# Fitting a minibinder to a cytochrome c domain

The target is a cytochrome c domain-containing protein from Legionellales. Its binding site spans helices and loops, mixing hydrophobic patches with arginines and other polar residues.

Target sequence: MKKFVLALILCAPPAIYAEENTTLVANTAMVCTACHGQEGNSTNPDWPNLAGQHPKYFVKQLKDMKNSNVRDAPTMKALAATLSEQDMDDLATYYAKMPLAQGRTPKEFLRRGELLYRGGDFSKRITACIACHGPKGTGNAQAGFPLLSGQHAAYTVLQLLAFKDGKRKNDLNHIMQDISSRMSQDDMEAVAHYIEGLH

Starting design, an 89-residue helical minibinder: MPIELFIKLIRRFKKDPELYKWYKEFLKNVVKEYEEEKGKKATAEDILLYLTGIGFVKDYEYLEEDEKNYNPEKYEKYLKEFEEFYDEL

Here is the predicted structure of the unmutated complex.
Amino acid sequence: MKKFVLALILCAPPAIYAEENTTLVANTAMVCTACHGQEGNSTNPDWPNLAGQHPKYFVKQLKDMKNSNVRDAPTMKALAATLSEQDMDDLATYYAKMPLAQGRTPKEFLRRGELLYRGGDFSKRITACIACHGPKGTGNAQAGFPLLSGQHAAYTVLQLLAFKDGKRKNDLNHIMQDISSRMSQDDMEAVAHYIEGLH
Amino acid sequence: MPIELFIKLIRRFKKDPELYKWYKEFLKNVVKEYEEEKGKKATAEDILLYLTGIGFVKDYEYLEEDEKNYNPEKYEKYLKEFEEFYDEL
Repeated sequence: MKKFVLALILCAPPAIYAEENTTLVANTAMVCTACHGQEGNSTNPDWPNLAGQHPKYFVKQLKDMKNSNVRDAPTMKALAATLSEQDMDDLATYYAKMPLAQGRTPKEFLRRGELLYRGGDFSKRITACIACHGPKGTGNAQAGFPLLSGQHAAYTVLQLLAFKDGKRKNDLNHIMQDISSRMSQDDMEAVAHYIEGLH
Repeated sequence: MPIELFIKLIRRFKKDPELYKWYKEFLKNVVKEYEEEKGKKATAEDILLYLTGIGFVKDYEYLEEDEKNYNPEKYEKYLKEFEEFYDEL
């Protein structure tokens, strides 16, 4: 009888834990969906799409907003302060499974945006974005280079300005600060709109 | 020269062994995608030009500024440095 009870306990916990964990993540994510949308696609272009984002990047951003001055985001700081590390990991996994956002590049930005993304601008010492984010903007999950494909252009411009102005300095090896420091606002808008249409 | 900026970036990555490992894995995937798109085996120079946008900029006639900054001795130095990195892939 004791050996049978032990076997039943070992077989049952994973299914019960998985169902409860799924319910807890869905409840925690409900607060996030008010701004970032049900499937991680926000309707406000100042707020990022989270759908398909790499878990390592996602968790790092939540930690940096919660516990440091390297990314100034007062609203997200307050929300991130309520999250455990397990909550952050669960949310990252939840959003990573969502379909990528699909956006469009307006014609007026296509030429300059594509040139910046694929070729950079050596006269301004701007390296090509493709070198780290890839030809489709899928980034690098293990290196923590974020997914860019389909991201709102307005959000992207805000982040490039934040890197340039020193309000965001949680970039690996100061790479994004260096790049953004050499971009005009027109450059930022052009590449951000190209990125929004990237797939 | 755009390759100067890229080579300096790789040198920075080499200082972090875990980042360097994962960046090499990223480049293996870039090579695979390049070869599928182009229908040919990639050389180190093919990938260098692809990731720095030199071939792309040339196709769109933004060559004059790059030609003013071209230095063949520096280009060959950076290409050789990238070839050594590429051989590690």

All structures and outcomes here are computed from predicted models of the interface, not measured. Each round modifies the current lead, the best design so far, and swaps carry forward only when they produce a new lead. Residues numbered above 100 always belong to the target.

## Helix 4 and the hydrophobic centre

Q: Binder Tyr60, in helix 4, rests against target Leu115. What does Y60V do?

A: It is predicted to be tolerated, leaving the lead unchanged. Val60 makes no lasting target contact, so the tyrosine's packing appears dispensable.

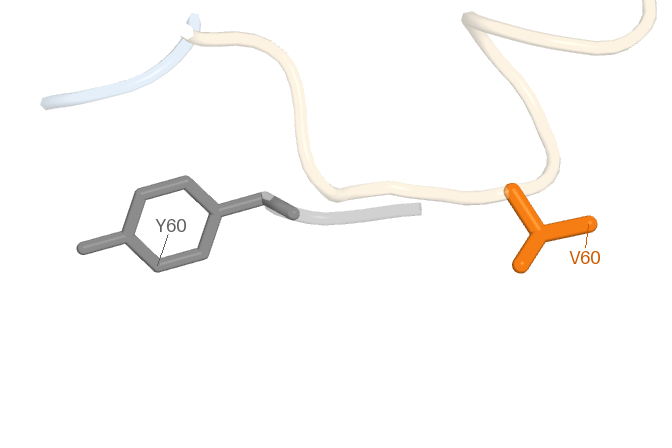
Y60V, with the old binder overlaid on the new pose, the old side chain gray and the new orange; target residues, blue in other close-ups, are too distant to draw. Each close-up shows one of several predicted models, with close polar atoms joined by dashes; some don't hold up in repeat predictions, and the text doesn't count them.

Q: Phe13, in binder helix 1, packs against Cys132, Phe145 and Ile175, while Leu19, in helix 2, grazes Ala143, Phe145 and Leu172. How do F13D and L19K fare together?

A: They severely underperform in silico. The binder cannot be placed with confidence, so its new contacts are unknown. Burying two charges against a hydrophobic patch is probably costly.

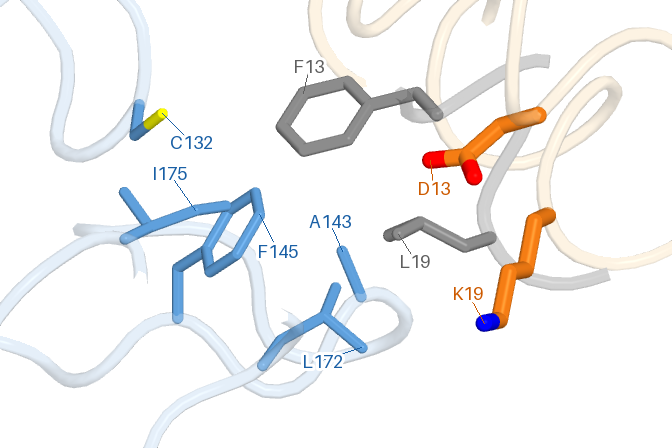
F13D and L19K with target Cys132, Phe145, Leu172 and Ile175.

Q: Back at Tyr60 and its partner Leu115, what about Y60E?

A: This swap is predicted to be highly advantageous and gives a new lead. Glu60 has no stable partner, but binder Asp59 gains a salt bridge to Arg111, Val57 meets Arg118, and Glu4 meets Phe122, while Pro2, Leu9 and Phe56 lose some packing. Since valine also removes the ring without benefit, negative charge near the target's arginines is the likelier cause.

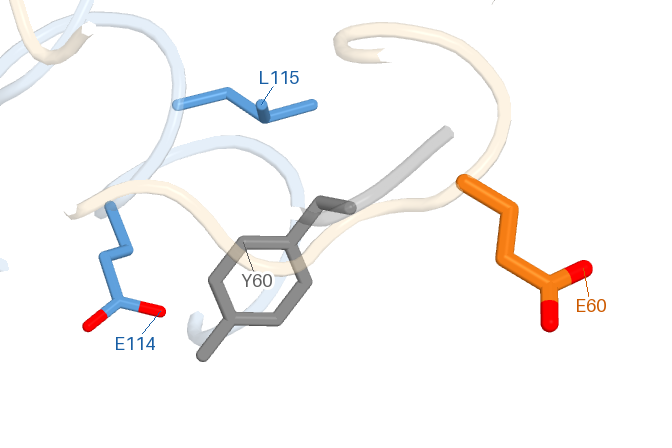
Y60E with target Glu114 and Leu115.

## Around target Arg125 and Gln142

Q: Lys8, in binder helix 1, sits near the similarly charged Arg125, and loop residue Phe56 now only brushes Arg118. What follows from K8E with F56T?

A: The pair outperforms the current lead in silico and is kept. Glu8 forms a salt bridge with Arg125, while Thr56 holds no contact. Turning repulsion into attraction is a plausible explanation, though neither swap is tested alone.

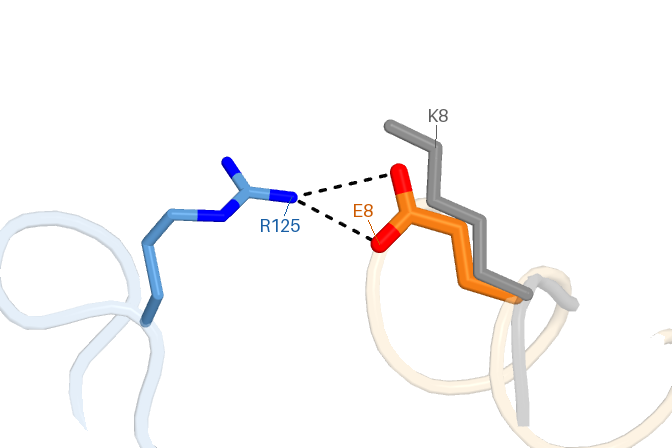
K8E with target Arg125.

Q: In binder helix 2, Trp22 lies against Gln142 and Ala143, its backbone hydrogen-bonded to Asn140. Leu27 has no regular target partner. Do W22Y and L27V matter?

A: They are predicted to be neutral, and the lead stands. Tyr22 reproduces the tryptophan's contacts and Val27 stays unengaged, suggesting that either ring serves similarly.

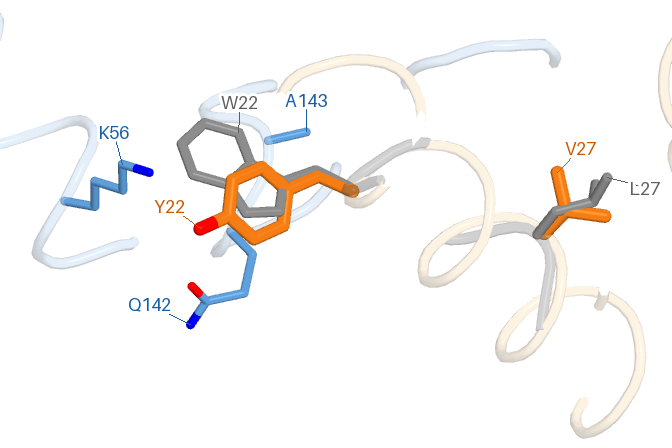
W22Y and L27V with target Lys56, Gln142 and Ala143.

Q: And W22G, which removes the side chain facing Gln142 and Ala143?

A: It is predicted to be advantageous and joins the lead. Gly22 only skims Asn140, Gln142 and Ala143, and binder Leu19 loses its packing against Leu172. These contacts do not explain the gain, though a small residue might let the helix settle more comfortably.

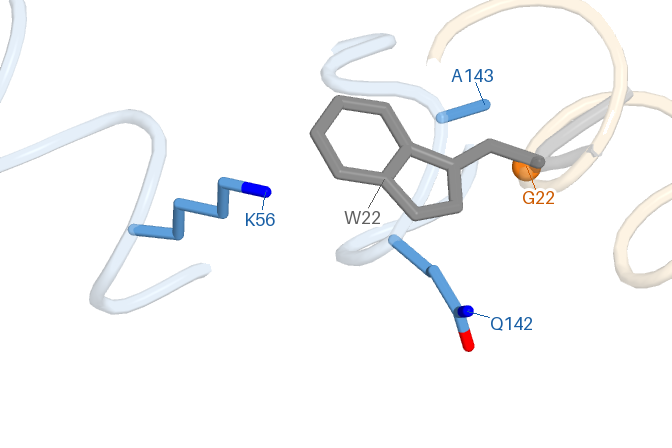
W22G with target Lys56, Gln142 and Ala143.

## The periphery and the backbone of target Ala131

Q: Lys77, in binder helix 5, makes no persistent target contact. Does K77E change anything?

A: The charge reversal is predicted to be tolerated but is not kept. Glu77 is equally unengaged, so added negative charge seems to help only in particular places.

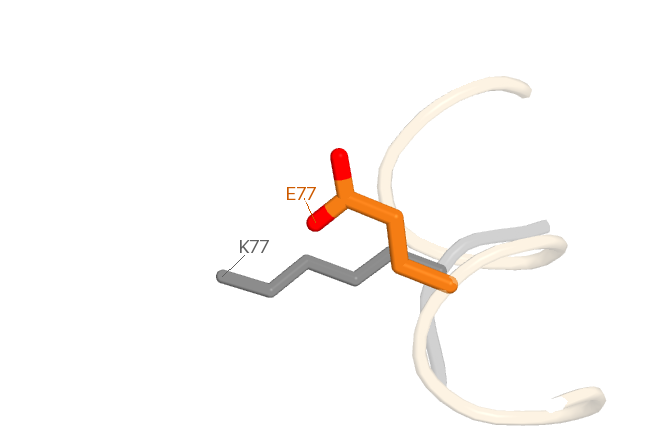
K77E, with no target residue near enough to draw.

Q: Tyr23, in binder helix 2, hydrogen-bonds to the Ala131 backbone and touches Cys132 and Phe145. How does Y23H compare?

A: It roughly matches the current lead in silico, without replacing it. His23 retains the hydrogen bond and the Phe145 contact, which may be enough. Elsewhere, binder Arg12 and Leu19 gain packing as Phe13 and Leu51 lose some.

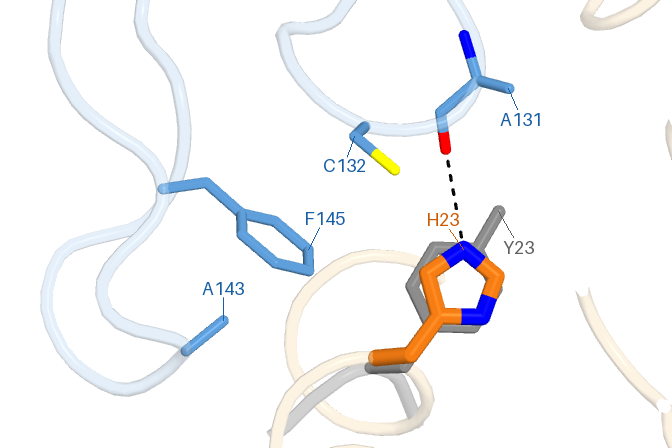
Y23H with target Ala131, Cys132 and Phe145.

Q: Binder Pro2, in helix 1, lightly touches Gly119 and Phe122, and Asn29, in helix 2, just reaches Asn140. What comes of P2S with N29G?

A: The predicted effect is neutral, so neither carries forward. Ser2 hydrogen-bonds to the Gly119 backbone, Gly29 has no partner, and binder Glu33 gains a salt bridge to Lys136. Glycine's cost to helix stability may offset these additions.

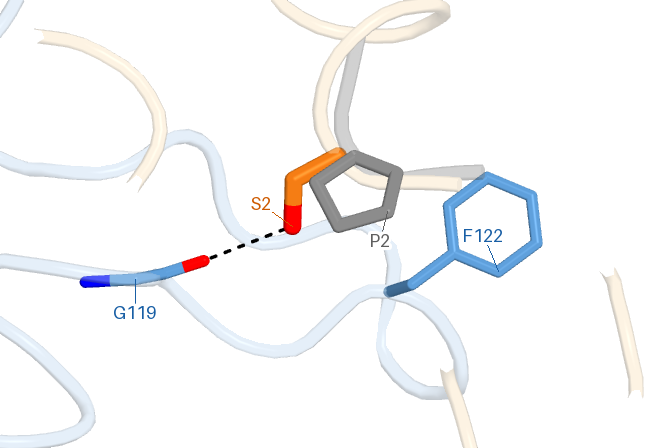
P2S with target Gly119 and Phe122.

Q: Tyr23 still engages Ala131, Cys132 and Phe145, while Glu65, in binder helix 4, grazes Ser123. What happens with Y23K and E65S?

A: Together they are predicted to be severely damaging. Neither new residue holds a target contact. Binder Leu51 and Asn69 also lose packing, although Asp16, Leu19 and Gly22 gain contacts. Given the histidine result, position 23 probably needs a hydrogen-bonding ring, but E65S may share the blame.

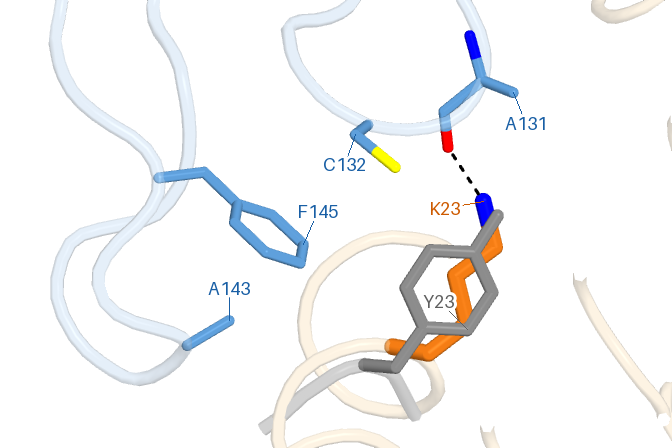
Y23K with target Ala131, Cys132 and Phe145.

## The start of binder helix 1

Q: Binder Met1 brushes Phe122, and Glu4 leans on the same ring. Where do M1V and E4Y leave the design?

A: It underperforms the current lead in silico. Val1 and Tyr4 touch Phe122 much as their predecessors do, so the contacts offer no explanation. Losing an acid near a basic surface is one possibility.

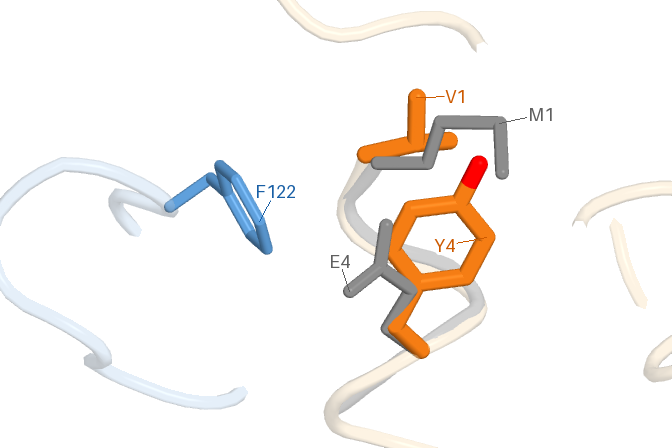
E4Y and M1V with target Phe122.

Q: Binder Phe6 sits against Ala131. What is the effect of F6D?

A: The swap is predicted to be damaging. Asp6 hydrogen-bonds to Thr127, which binder Leu5 now also touches, but Leu51 loses Ile130. A polar bond probably cannot repay the cost of placing a charge in hydrophobic surroundings.

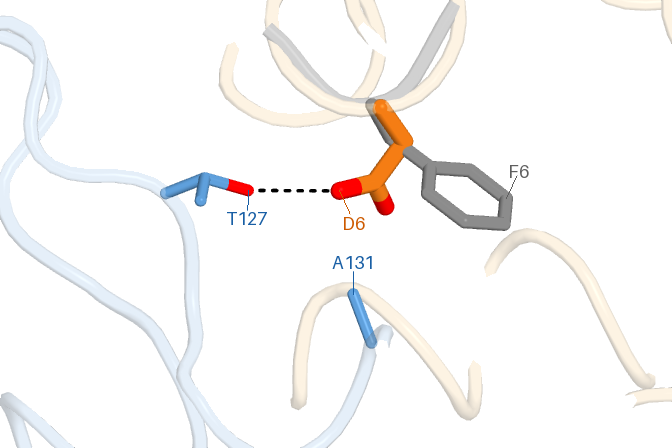
F6D with target Thr127 and Ala131.

Q: Binder Leu5 nestles against Phe122 and Arg125. How does L5Y do?

A: Tyrosine underperforms leucine in silico. It keeps both partners and adds a hydrogen bond to Arg125, while Phe122 loses binder Glu4 and gains Glu65. The larger ring may disturb its neighbours' fit.

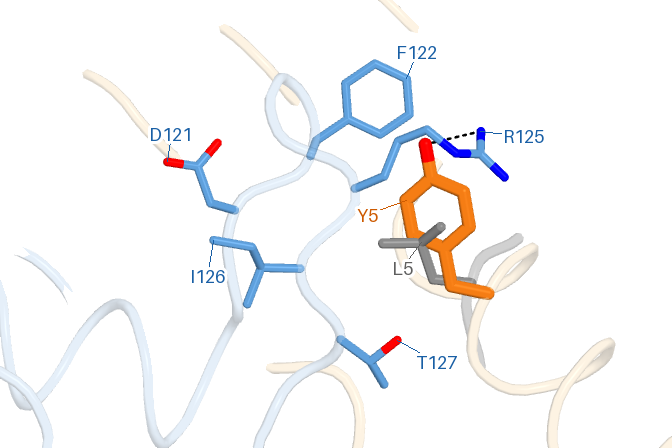
L5Y with target Asp121, Phe122, Arg125, Ile126 and Thr127.

## Binder helix 2 and the target's Asn140 loop

Q: Phe6 contacts Ala131, and Glu25, in binder helix 2, lies against Gln142. What about F6L with E25N?

A: This combination outperforms the current lead in silico and replaces it. Leu6 only grazes Ala131, while Asn25 keeps the Gln142 packing and hydrogen-bonds to Asn140 and Gln142. The amide plausibly suits this polar loop while leucine keeps position 6 hydrophobic, but their contributions cannot be separated.

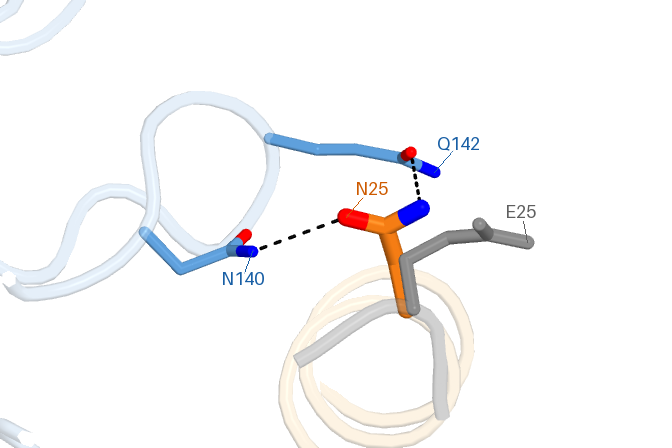
E25N with target Asn140 and Gln142.

Q: Arg12, in binder helix 1, hydrogen-bonds to Asn173 and forms a salt bridge with Asp178. Phe26, in helix 2, covers Ala131 through Gly134, Asn140 and Phe145. What do R12T and F26N bring?

A: They are predicted to be very damaging. Thr12 scarcely reaches Asn173 and Ile175, and Asn26 engages only Asn140, hydrogen-bonding to it as Asn25 loses its own bond there. Removing a polar anchor and a hydrophobic one together likely explains the drop.

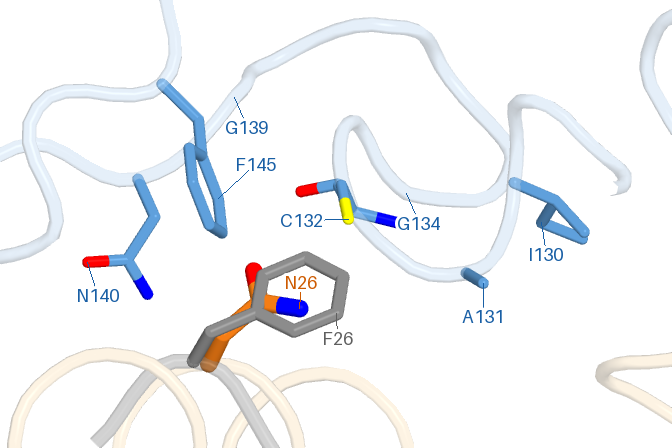
F26N with target Ala131, Cys132, Gly134, Asn140 and Phe145.

Q: Binder Lys21, also in helix 2, skims Gln142, and Phe26 spans the patch just described. How do K21R and F26V compare with the current lead?

A: They underperform in silico. Arg21 remains marginal, while Val26 keeps Cys132, Asn140 and Phe145 but misses the rest. Other packing shifts, and binder Glu61 loses its salt bridge to Arg111. Valine is probably too small, although its effect is not isolated.

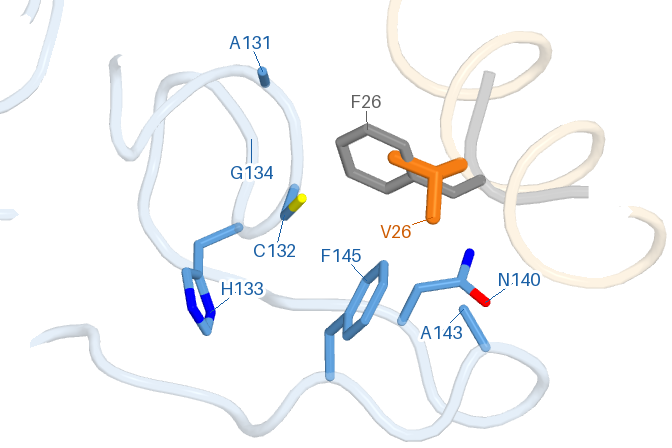
F26V with target Ala131, Cys132, His133, Gly134, Asn140 and Phe145.

Q: Binder Gly22 makes only glancing contact with Asn140, Gln142 and Ala143. What does G22L do?

A: It underperforms by a wide margin in silico. Leu22 packs against Ala143, but binder Asn25 loses its hydrogen bonds to Asn140 and Gln142, and Leu19 leaves Phe145. Size alone may not explain this, since earlier designs accommodate flat aromatic rings here. Branched leucine may instead obstruct the close approach that Asn25 needs.

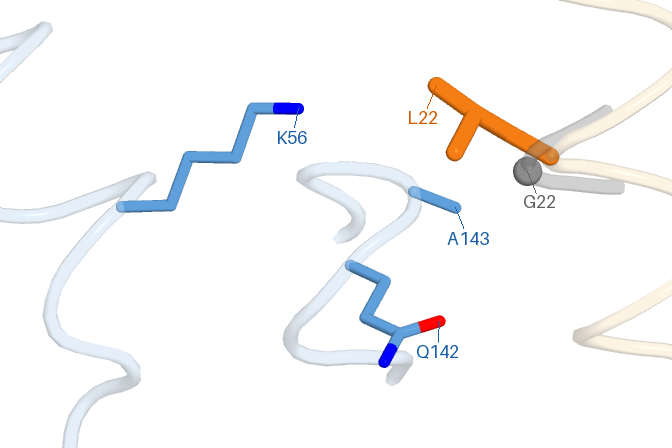
G22L with target Lys56, Gln142 and Ala143.

## The whole interface

The best design carries Y60E, K8E, F56T, W22G, F6L and E25N. It far outperforms the start in silico, with a confidently predicted interface.

Its sequence: MPIELLIELIRRFKKDPELYKGYKNFLKNVVKEYEEEKGKKATAEDILLYLTGIGTVKDEEYLEEDEKNYNPEKYEKYLKEFEEFYDEL

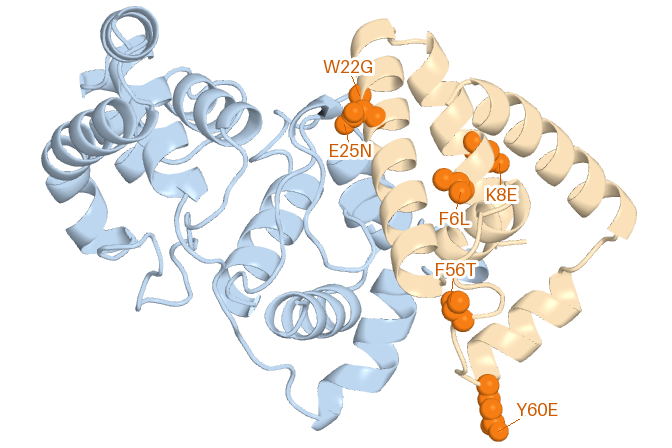
The final complex, with the target pale blue, the binder pale orange and side chains that differ from the start as orange spheres.

What does this target want from a binder? The predictions favor a hydrophobic centre, with binder Phe13 against Cys132, Phe145 and Ile175, and Phe26 spread from Ala131 to Phe145. Position 23 suits a ring that can hydrogen-bond to the Ala131 backbone, either tyrosine or histidine. Leucine is preferred over tyrosine at 5, and a nonpolar side chain suits 6.

Around that centre, they favor complementary polar chemistry: binder Glu8 opposite Arg125, acids at 59 to 61 near Arg111, and Arg12 reaching Asn173 and Asp178. Beside the target's Asn140 loop, the preferred arrangement is Gly22 with Asn25.

The predictions argue against charges at binder positions 6, 13, 19 and 23, and against shrinking Arg12 or Phe26, though most of that evidence comes from paired swaps. They also disfavor leucine at 22, where a new contact comes at the expense of its neighbours' fit.